# Shaping a minibinder for a diphosphoinositol-polyphosphate diphosphatase

The binder covers a leucine- and proline-rich N-terminal loop, and neighbouring basic patches, on the diphosphoinositol-polyphosphate diphosphatase from Cryptophyceae.

Target sequence: MQDLLIPPLNFGRVCRGVYRSGFPGKKNFAFLKKLALHSVLNLSEHEYTLETETFFRQNNITWTRLVLQGNKEPLLSSDEEVLSEALCKATADRPLLIHCTKGTHRTGCVVGCLRKLDQWSLTSIFEEYRRYAGTKVHVLDQQFIEFFNPTPRHVELAQRTADER

Starting 90-residue binder: EEKVVPNPRDLSPEEFLKYLKETFGKEKVKKVFKEFIELVKKKDFSDFEKVEKYFDSLDDRESVLFYILYDFLMSDEDIVFELLKKLLNQ

Modelled complex:
């Protein structure tokens, strides 16, 4: 299937140089290569296969796994640290792919927090979240996004991105 | 020239079914949809590792169709059943 490029599960564009999806596999490598990714952020518990890591190395793609727990109200302090690092990478390490297993819950939480930094209304943020979650909407994900309180560091990082690349 | 498989969320069911039939051929689409439905009935898609094994066991065109159907299932399984229904009535 060299003439078909297959996006990863639940793939979408967040903004210039930032993409989202479910867990990528070898069927997606030709598509991922076209994105010219600098980095990949894995929010899930699952590690990549050796084949996937080889693909990343051969294409000069760095990768980081930052497991987001995301199932409690209020936010866990460990989740706040993971979220801060994810926001940093989404502003500094583009082109970036953010993903989890299915590209819905944890990915949706991080993207929703990025939209909050971009001062989107919660209505617009939740509409985007639901578009990717479909019938799998979780109230706790929406609460995660709602309870995210941007720090001055987060705002500072978001303000840097337009000028540095 | 390389073509990107369109995201199902961006097309109507009718548009997407037309794309599948034009790209893969009506008979292969029918075969793969029926096989996919049998796997869904077994409820064997909850484990990420099992999903990867299924995709690896298929030929390239079949695996693309399974991957697309799996993406639909994760977003809205009613759309999958509507596509199958339309396909079998043609």
């Amino acid at each position: 299937m060299q003439d078909l490029l297959i996006p990863p599960l639940n793939f979408g564009r967040v903004c210039r140089g930032v993409y989202r999806s479910g867990f990528p596999g070898k069927k997606n490598f030709a598509f991922l290569k076209k994105l010219a990714l600098h980095s990949v952020l894995n929010l899930s518990e699952h590690e990549y296969t050796l084949e996937t890591e080889t693909f990343f190395r051969q294409n000069n793609i760095t990768w980081t796994r930052l497991v987001l727990q995301g199932n409690k109200e209020p936010l866990l302090s460990s989740d706040e640290e993971v979220l801060s690092e994810a926001l940093c990478k989404a502003t500094a390490d583009r082109p970036l792919l953010i993903h989890c297993t299915k590209g819905t819950h944890r990915t949706g939480c991080v993207v929703g927090c990025l939209r909050k930094l971009d001062q989107w209304s919660l209505t617009s943020i939740f509409e985007e979240y639901r578009r990717y979650a479909g019938t799998k909407v979780h109230v706790l994900d929406q609460q995660f996004i709602e309870f995210f309180n941007p720090t001055p560091r987060h705002v500072e990082l978001a303000q840097r991105t337009a000028d540095e690349r | 020239e390389e073509k990107v498989v369109p995201n199902p969320r961006d097309l109507s069911p009718e548009e997407f079914l037309k794309y599948l039939k034009e790209t893969f051929g009506k008979e292969k689409v029918k075969k793969v949809f029926k096989e996919f439905i049998e796997l869904v009935k077994k409820k064997d898609f909850s484990d990420f590792e099992k999903v990867e094994k299924y995709f690896d066991s298929l030929d390239d065109r079949e695996s693309v169709l399974f991957y697309i159907l799996y993406d639909f299932l994760m977003s809205d399984e009613d759309i999958v059943f509507e596509l199958l229904k339309k396909l079998l009535n043609q």

Every structure here is computed, and each swap's effect on binding is estimated from those models rather than measured.

Each trial alters the incumbent, the best design so far, and is compared with it. Residues belong to the binder unless marked as the target's.

## Trial 1

What follows from F24Q+S63E, in helices 1 and 4?

The variant ranks worse and is dropped. F24 rests against target L4, and S63 grazes target K27. Losing a hydrophobic contact may matter, but the new complex is too uncertain to show why.

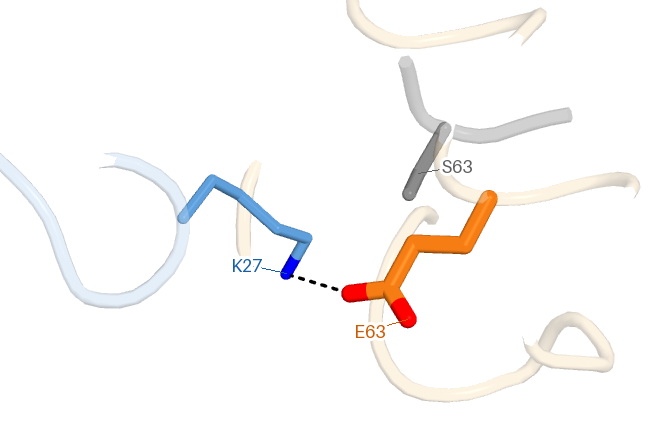
S63E near target K27, with the old side chain gray, the new one orange and target residues blue. The close-ups each come from a single predicted structure, whose polar contacts are dashed; the description keeps to bonds found in a majority of the models.

## Trial 2

How does V5K+Y19F, in the N-terminal loop and helix 1, fare?

It underperforms in silico, so the incumbent stays. V5 pairs backbones with target L5 and touches target I6, while Y19 only brushes target L4. Lysine may suit this nonpolar stretch poorly, although the variant cannot be placed reliably.

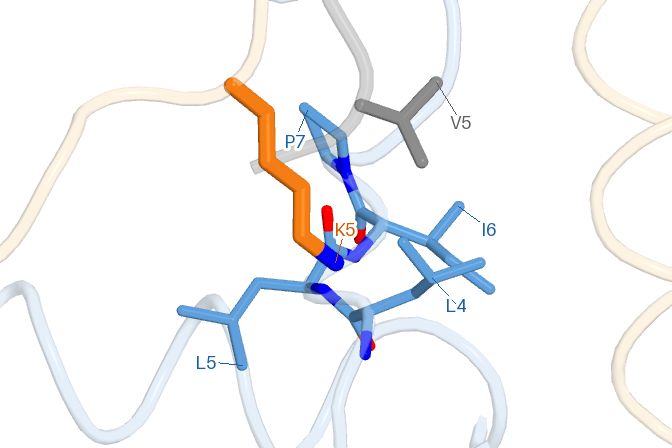
V5K overlaid on the earlier pose, beside target L4, L5, I6 and P7.

## Trial 3

What does D10N+F48M do in the N-terminal loop and helix 3?

Predicted affinity is lower, and neither swap is kept. Asparagine lacks the charge behind D10's salt bridge to target R131, and methionine lacks the ring that meets target F23. With no dependable new pose, either loss could be responsible.

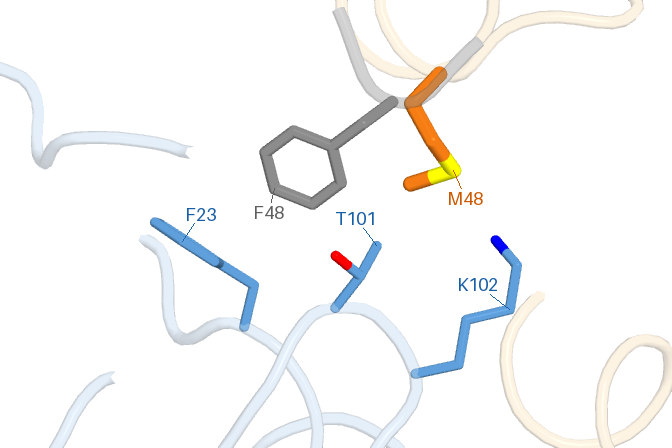
F48M overlaid on the earlier pose, near target F23, T101 and K102.

## Trial 4

Where does V64S, in helix 4, leave the design?

It comes out ahead in the prediction and becomes the incumbent. Valine's contact with target I6 gives way to a hydrogen bond with target K27, which also gains a salt bridge from D60. R9 adds packing against target N10. A polar partner for that lysine appears worth more than valine's packing.

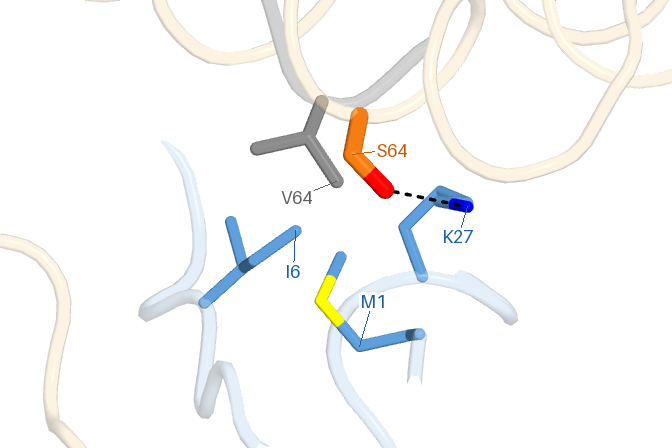
V64S with target M1, I6 and K27.

## Trial 5

How does K3W+F24L, in the N-terminal loop and helix 1, compare?

It is a far poorer predicted binder and is discarded. K3 makes backbone hydrogen bonds to target D3 and L5, and F24 covers target L4. Tryptophan might disturb the pairing, or leucine pack less well, but no trustworthy pose emerges.

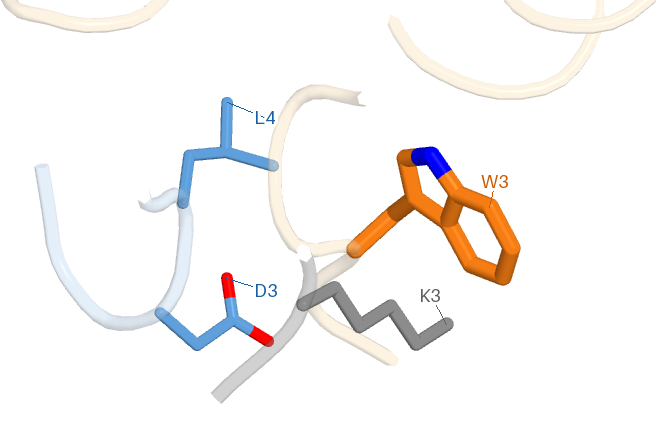
K3W overlaid on the earlier pose, beside target D3 and L4.

## Trial 6

What happens with V5A alone, in the N-terminal loop?

The design ranks worse, so valine stays. Alanine preserves the backbone bond to target L5 but loses target I6, and T23 loses target L4. This suggests that valine's side chain contributes beyond the backbone pairing.

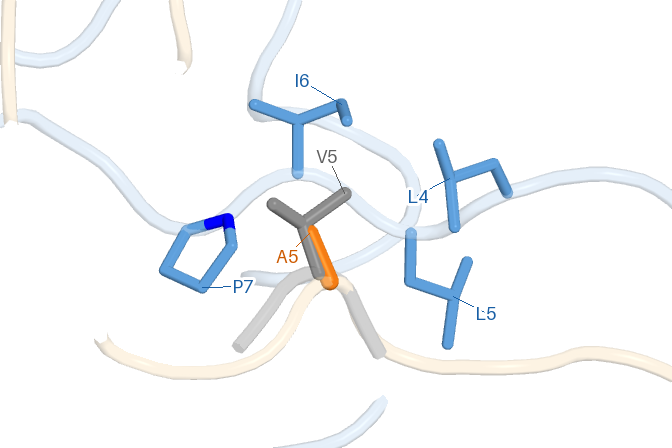
V5A beside target L4, L5, I6 and P7.

## Trial 7

What comes of S64V+L88E, in helices 4 and 5?

Predicted affinity is far lower, and the incumbent holds. Valine cannot make serine's hydrogen bond to target K27. L88 has no consistent target contact, though a charge there might unsettle the fold. The variant's placement is uncertain, leaving the cause open.

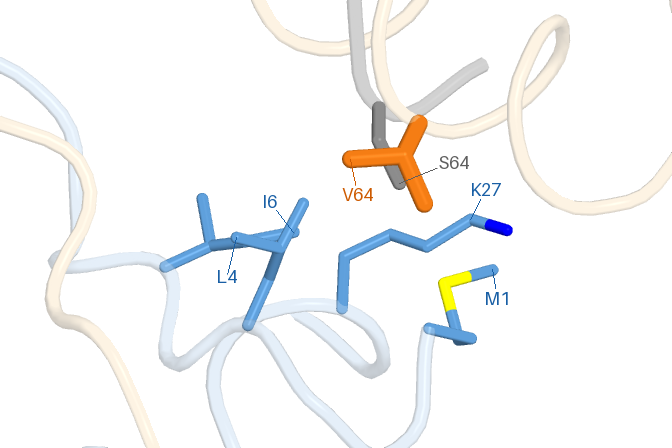
S64V with target M1, L4, I6 and K27.

## Trial 8

How does the N-terminal loop take E2P+V4I?

The result is a better predicted binder, and both swaps carry forward. P2 gives up glutamate's salt bridge to target K34, retains target L5 and adds target D3. I4 keeps target L5 and F31 but loses target P7. Proline may steady the loop, or isoleucine fit more snugly; neither is tested alone.

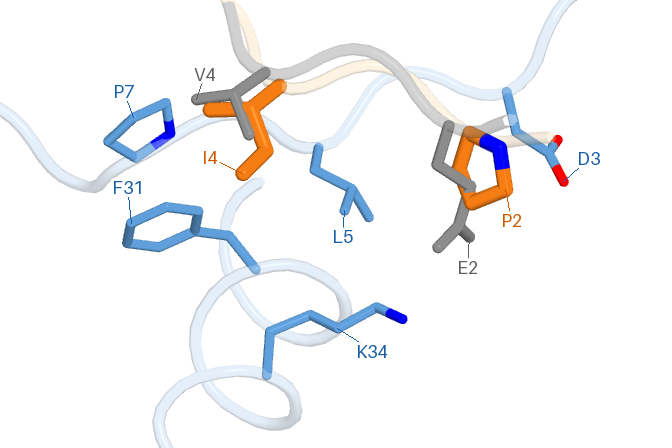
E2P+V4I among target D3, L5, P7, F31 and K34.

## Trial 9

What is the effect of E49L+Y70V, in helices 3 and 4?

The pair comes out far behind in the prediction and is dropped. E49 only skims target H46, whereas Y70 leans on target L9. Valine may be too short to replace that ring, but there is no reliable pose to check.

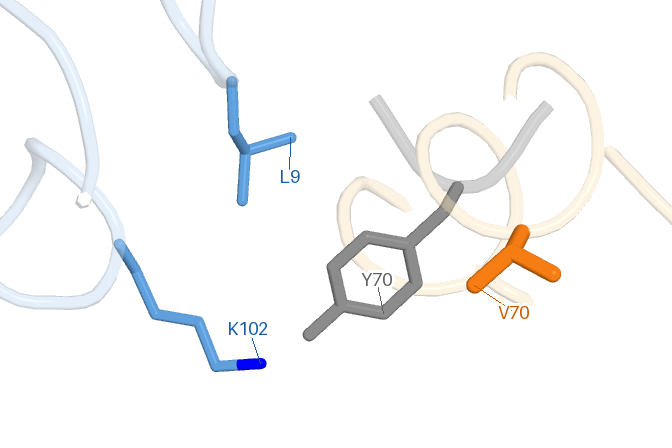
Y70V near target L9 and K102.

## Trial 10

Where does V5N+R9Q, in the N-terminal loop, rank?

It ranks far worse, leaving the incumbent in place. V5 nestles against target L4 and I6, while R9 hydrogen-bonds to target N10 and lies along target R131 and Y132. The new contacts are unresolved, but the result fits a need for nonpolar bulk at position 5.

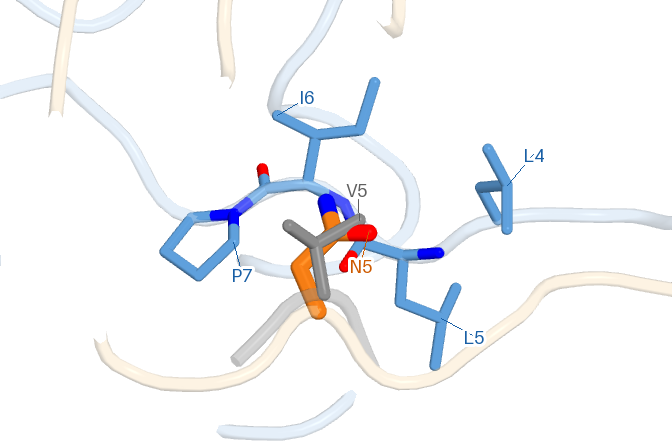
V5N overlaid on the earlier pose, beside target L4, L5, I6 and P7.

## Trial 11

How do the loop swaps R9L+S46D perform?

They underperform in silico and are set aside. D46 forms salt bridges to target K102, which serine scarcely reaches, and target K136. F48 gains target T101. Leucine keeps target R131 and Y132 but loses arginine's hydrogen bond and packing with target N10, which may outweigh those gains.

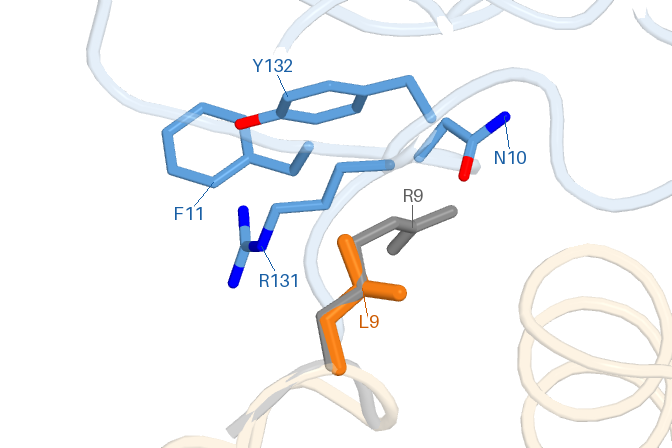
R9L with target N10, F11, R131 and Y132.

## Trial 12

What does E62N+D71Q, removing two charges from helix 4, bring?

Predicted affinity is higher, making this the incumbent. Q71 still touches target L9, but its hydrogen bond goes to the backbone of target P7 instead of target N10. Position 62 has no lasting contact before or after. Elsewhere, I4 regains target P7 and F48 gains target H46 and T101, while R9 loses target R131 and D60 loses contacts with target M1 and K27. Glutamine's reach may help, though the swaps are not separated.

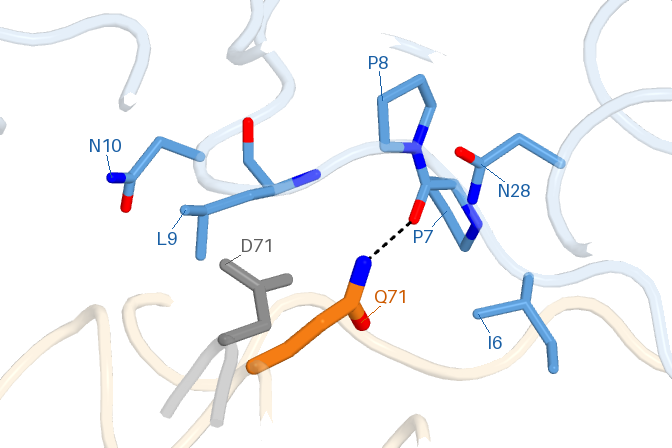
D71Q near target P7, L9 and N10.

## Trial 13

What about K18E, a charge reversal in helix 1?

It ranks about the same, and the incumbent stays. Neither side chain steadily engages the target, which probably explains the indifference.

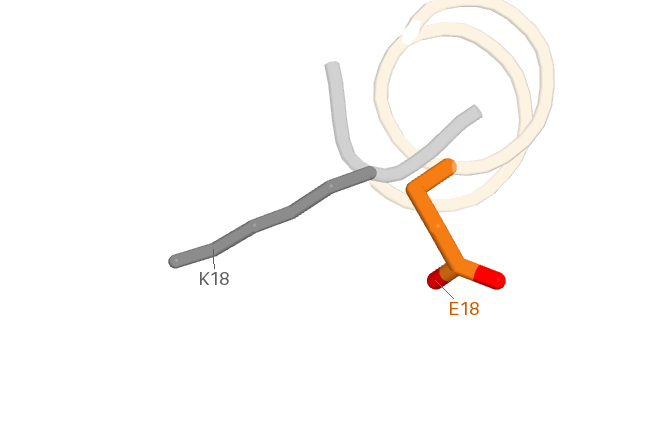
K18E, with no target residue close enough to draw.

## Trial 14

How does S64D+M74E, adding two acids to helix 4, fare?

It outperforms the incumbent in silico and replaces it. S64 by now only grazes target I6, whereas D64 packs there and forms a salt bridge with target K27. E74 keeps methionine's contact with target L9 and adds a salt bridge to target K102. Charge pairing plausibly helps, though neither swap can be credited alone.

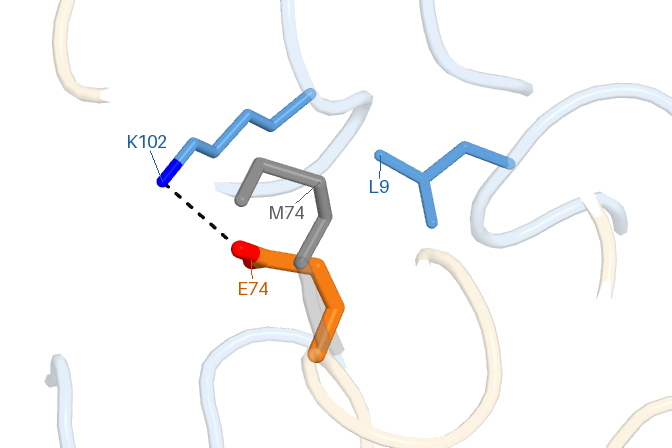
M74E with target L9 and K102.

## Trial 15

What results from K3S+I4L, in the N-terminal loop?

This is a poorer predicted binder and is not kept. Serine preserves the backbone pairing but loses lysine's contact with target Q2. Leucine touches target L5, P7 and F31 just as isoleucine does, so the contacts reveal little about its role.

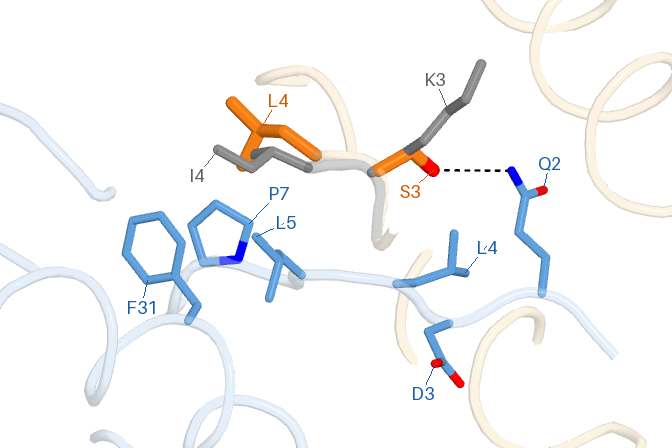
K3S+I4L among target Q2, D3, L5, P7 and F31.

## Trial 16

How does E49P+E74K, in helices 3 and 4, turn out?

It comes out behind in the prediction, so both glutamates stay. Proline loses the hydrogen bond and packing with target H46. K74 still touches target L9, but replaces the salt bridge to target K102 with likely repulsion. F48, D59 and Y67 also lose target T101, K26 and N28, respectively.

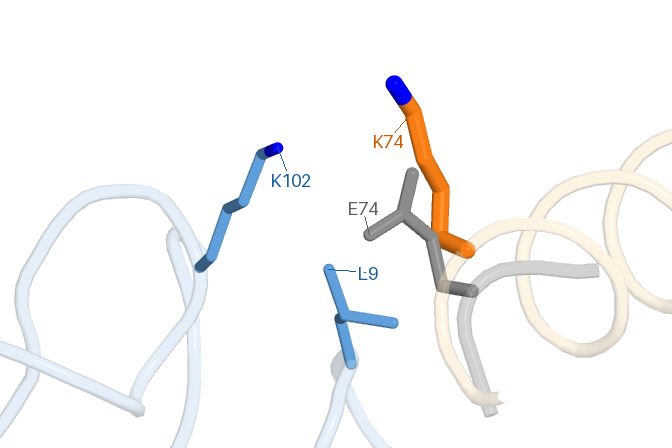
E74K with target L9 and K102.

## The resulting design

The best design comes from trial 14 and ranks far better than the start, with a confidently predicted interface. Its net change is E2P+V4I+E62N+V64D+D71Q+M74E.

Final sequence: EPKIVPNPRDLSPEEFLKYLKETFGKEKVKKVFKEFIELVKKKDFSDFEKVEKYFDSLDDRNSDLFYILYQFLESDEDIVFELLKKLLNQ

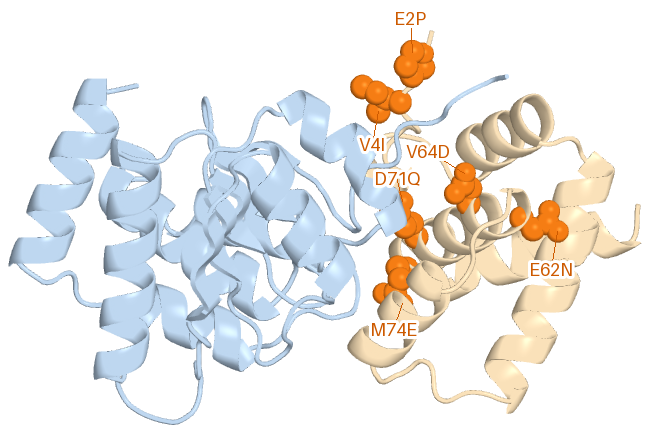
The whole final complex, with the target pale blue, the binder pale orange and side chains changed from the start as orange spheres.

## What this target wants

The predictions favor a binder loop that pairs backbones with the target's N-terminus through positions 3 and 5, with nonpolar P2, I4 and V5 packed alongside. F24, Y67 and I68 cover target L4 and I6, and Q71 bonds to the backbone of target P7. R9 supplies a hydrogen bond to target N10.

Around this core, the favored design offers acids: D10 to target R131, E49 to target H46, D59 to target K26, D64 to target K27 and E74 to target K102. Extra salt bridges do not guarantee a gain, as R9L+S46D shows.

The predictions most directly disfavor alanine at position 5 and valine at 64. Paired swaps suggest, less firmly, avoiding polar residues at 5, a positive charge at 74, proline at 49, and the loss of K3, R9 or the rings at 24, 48 and 70.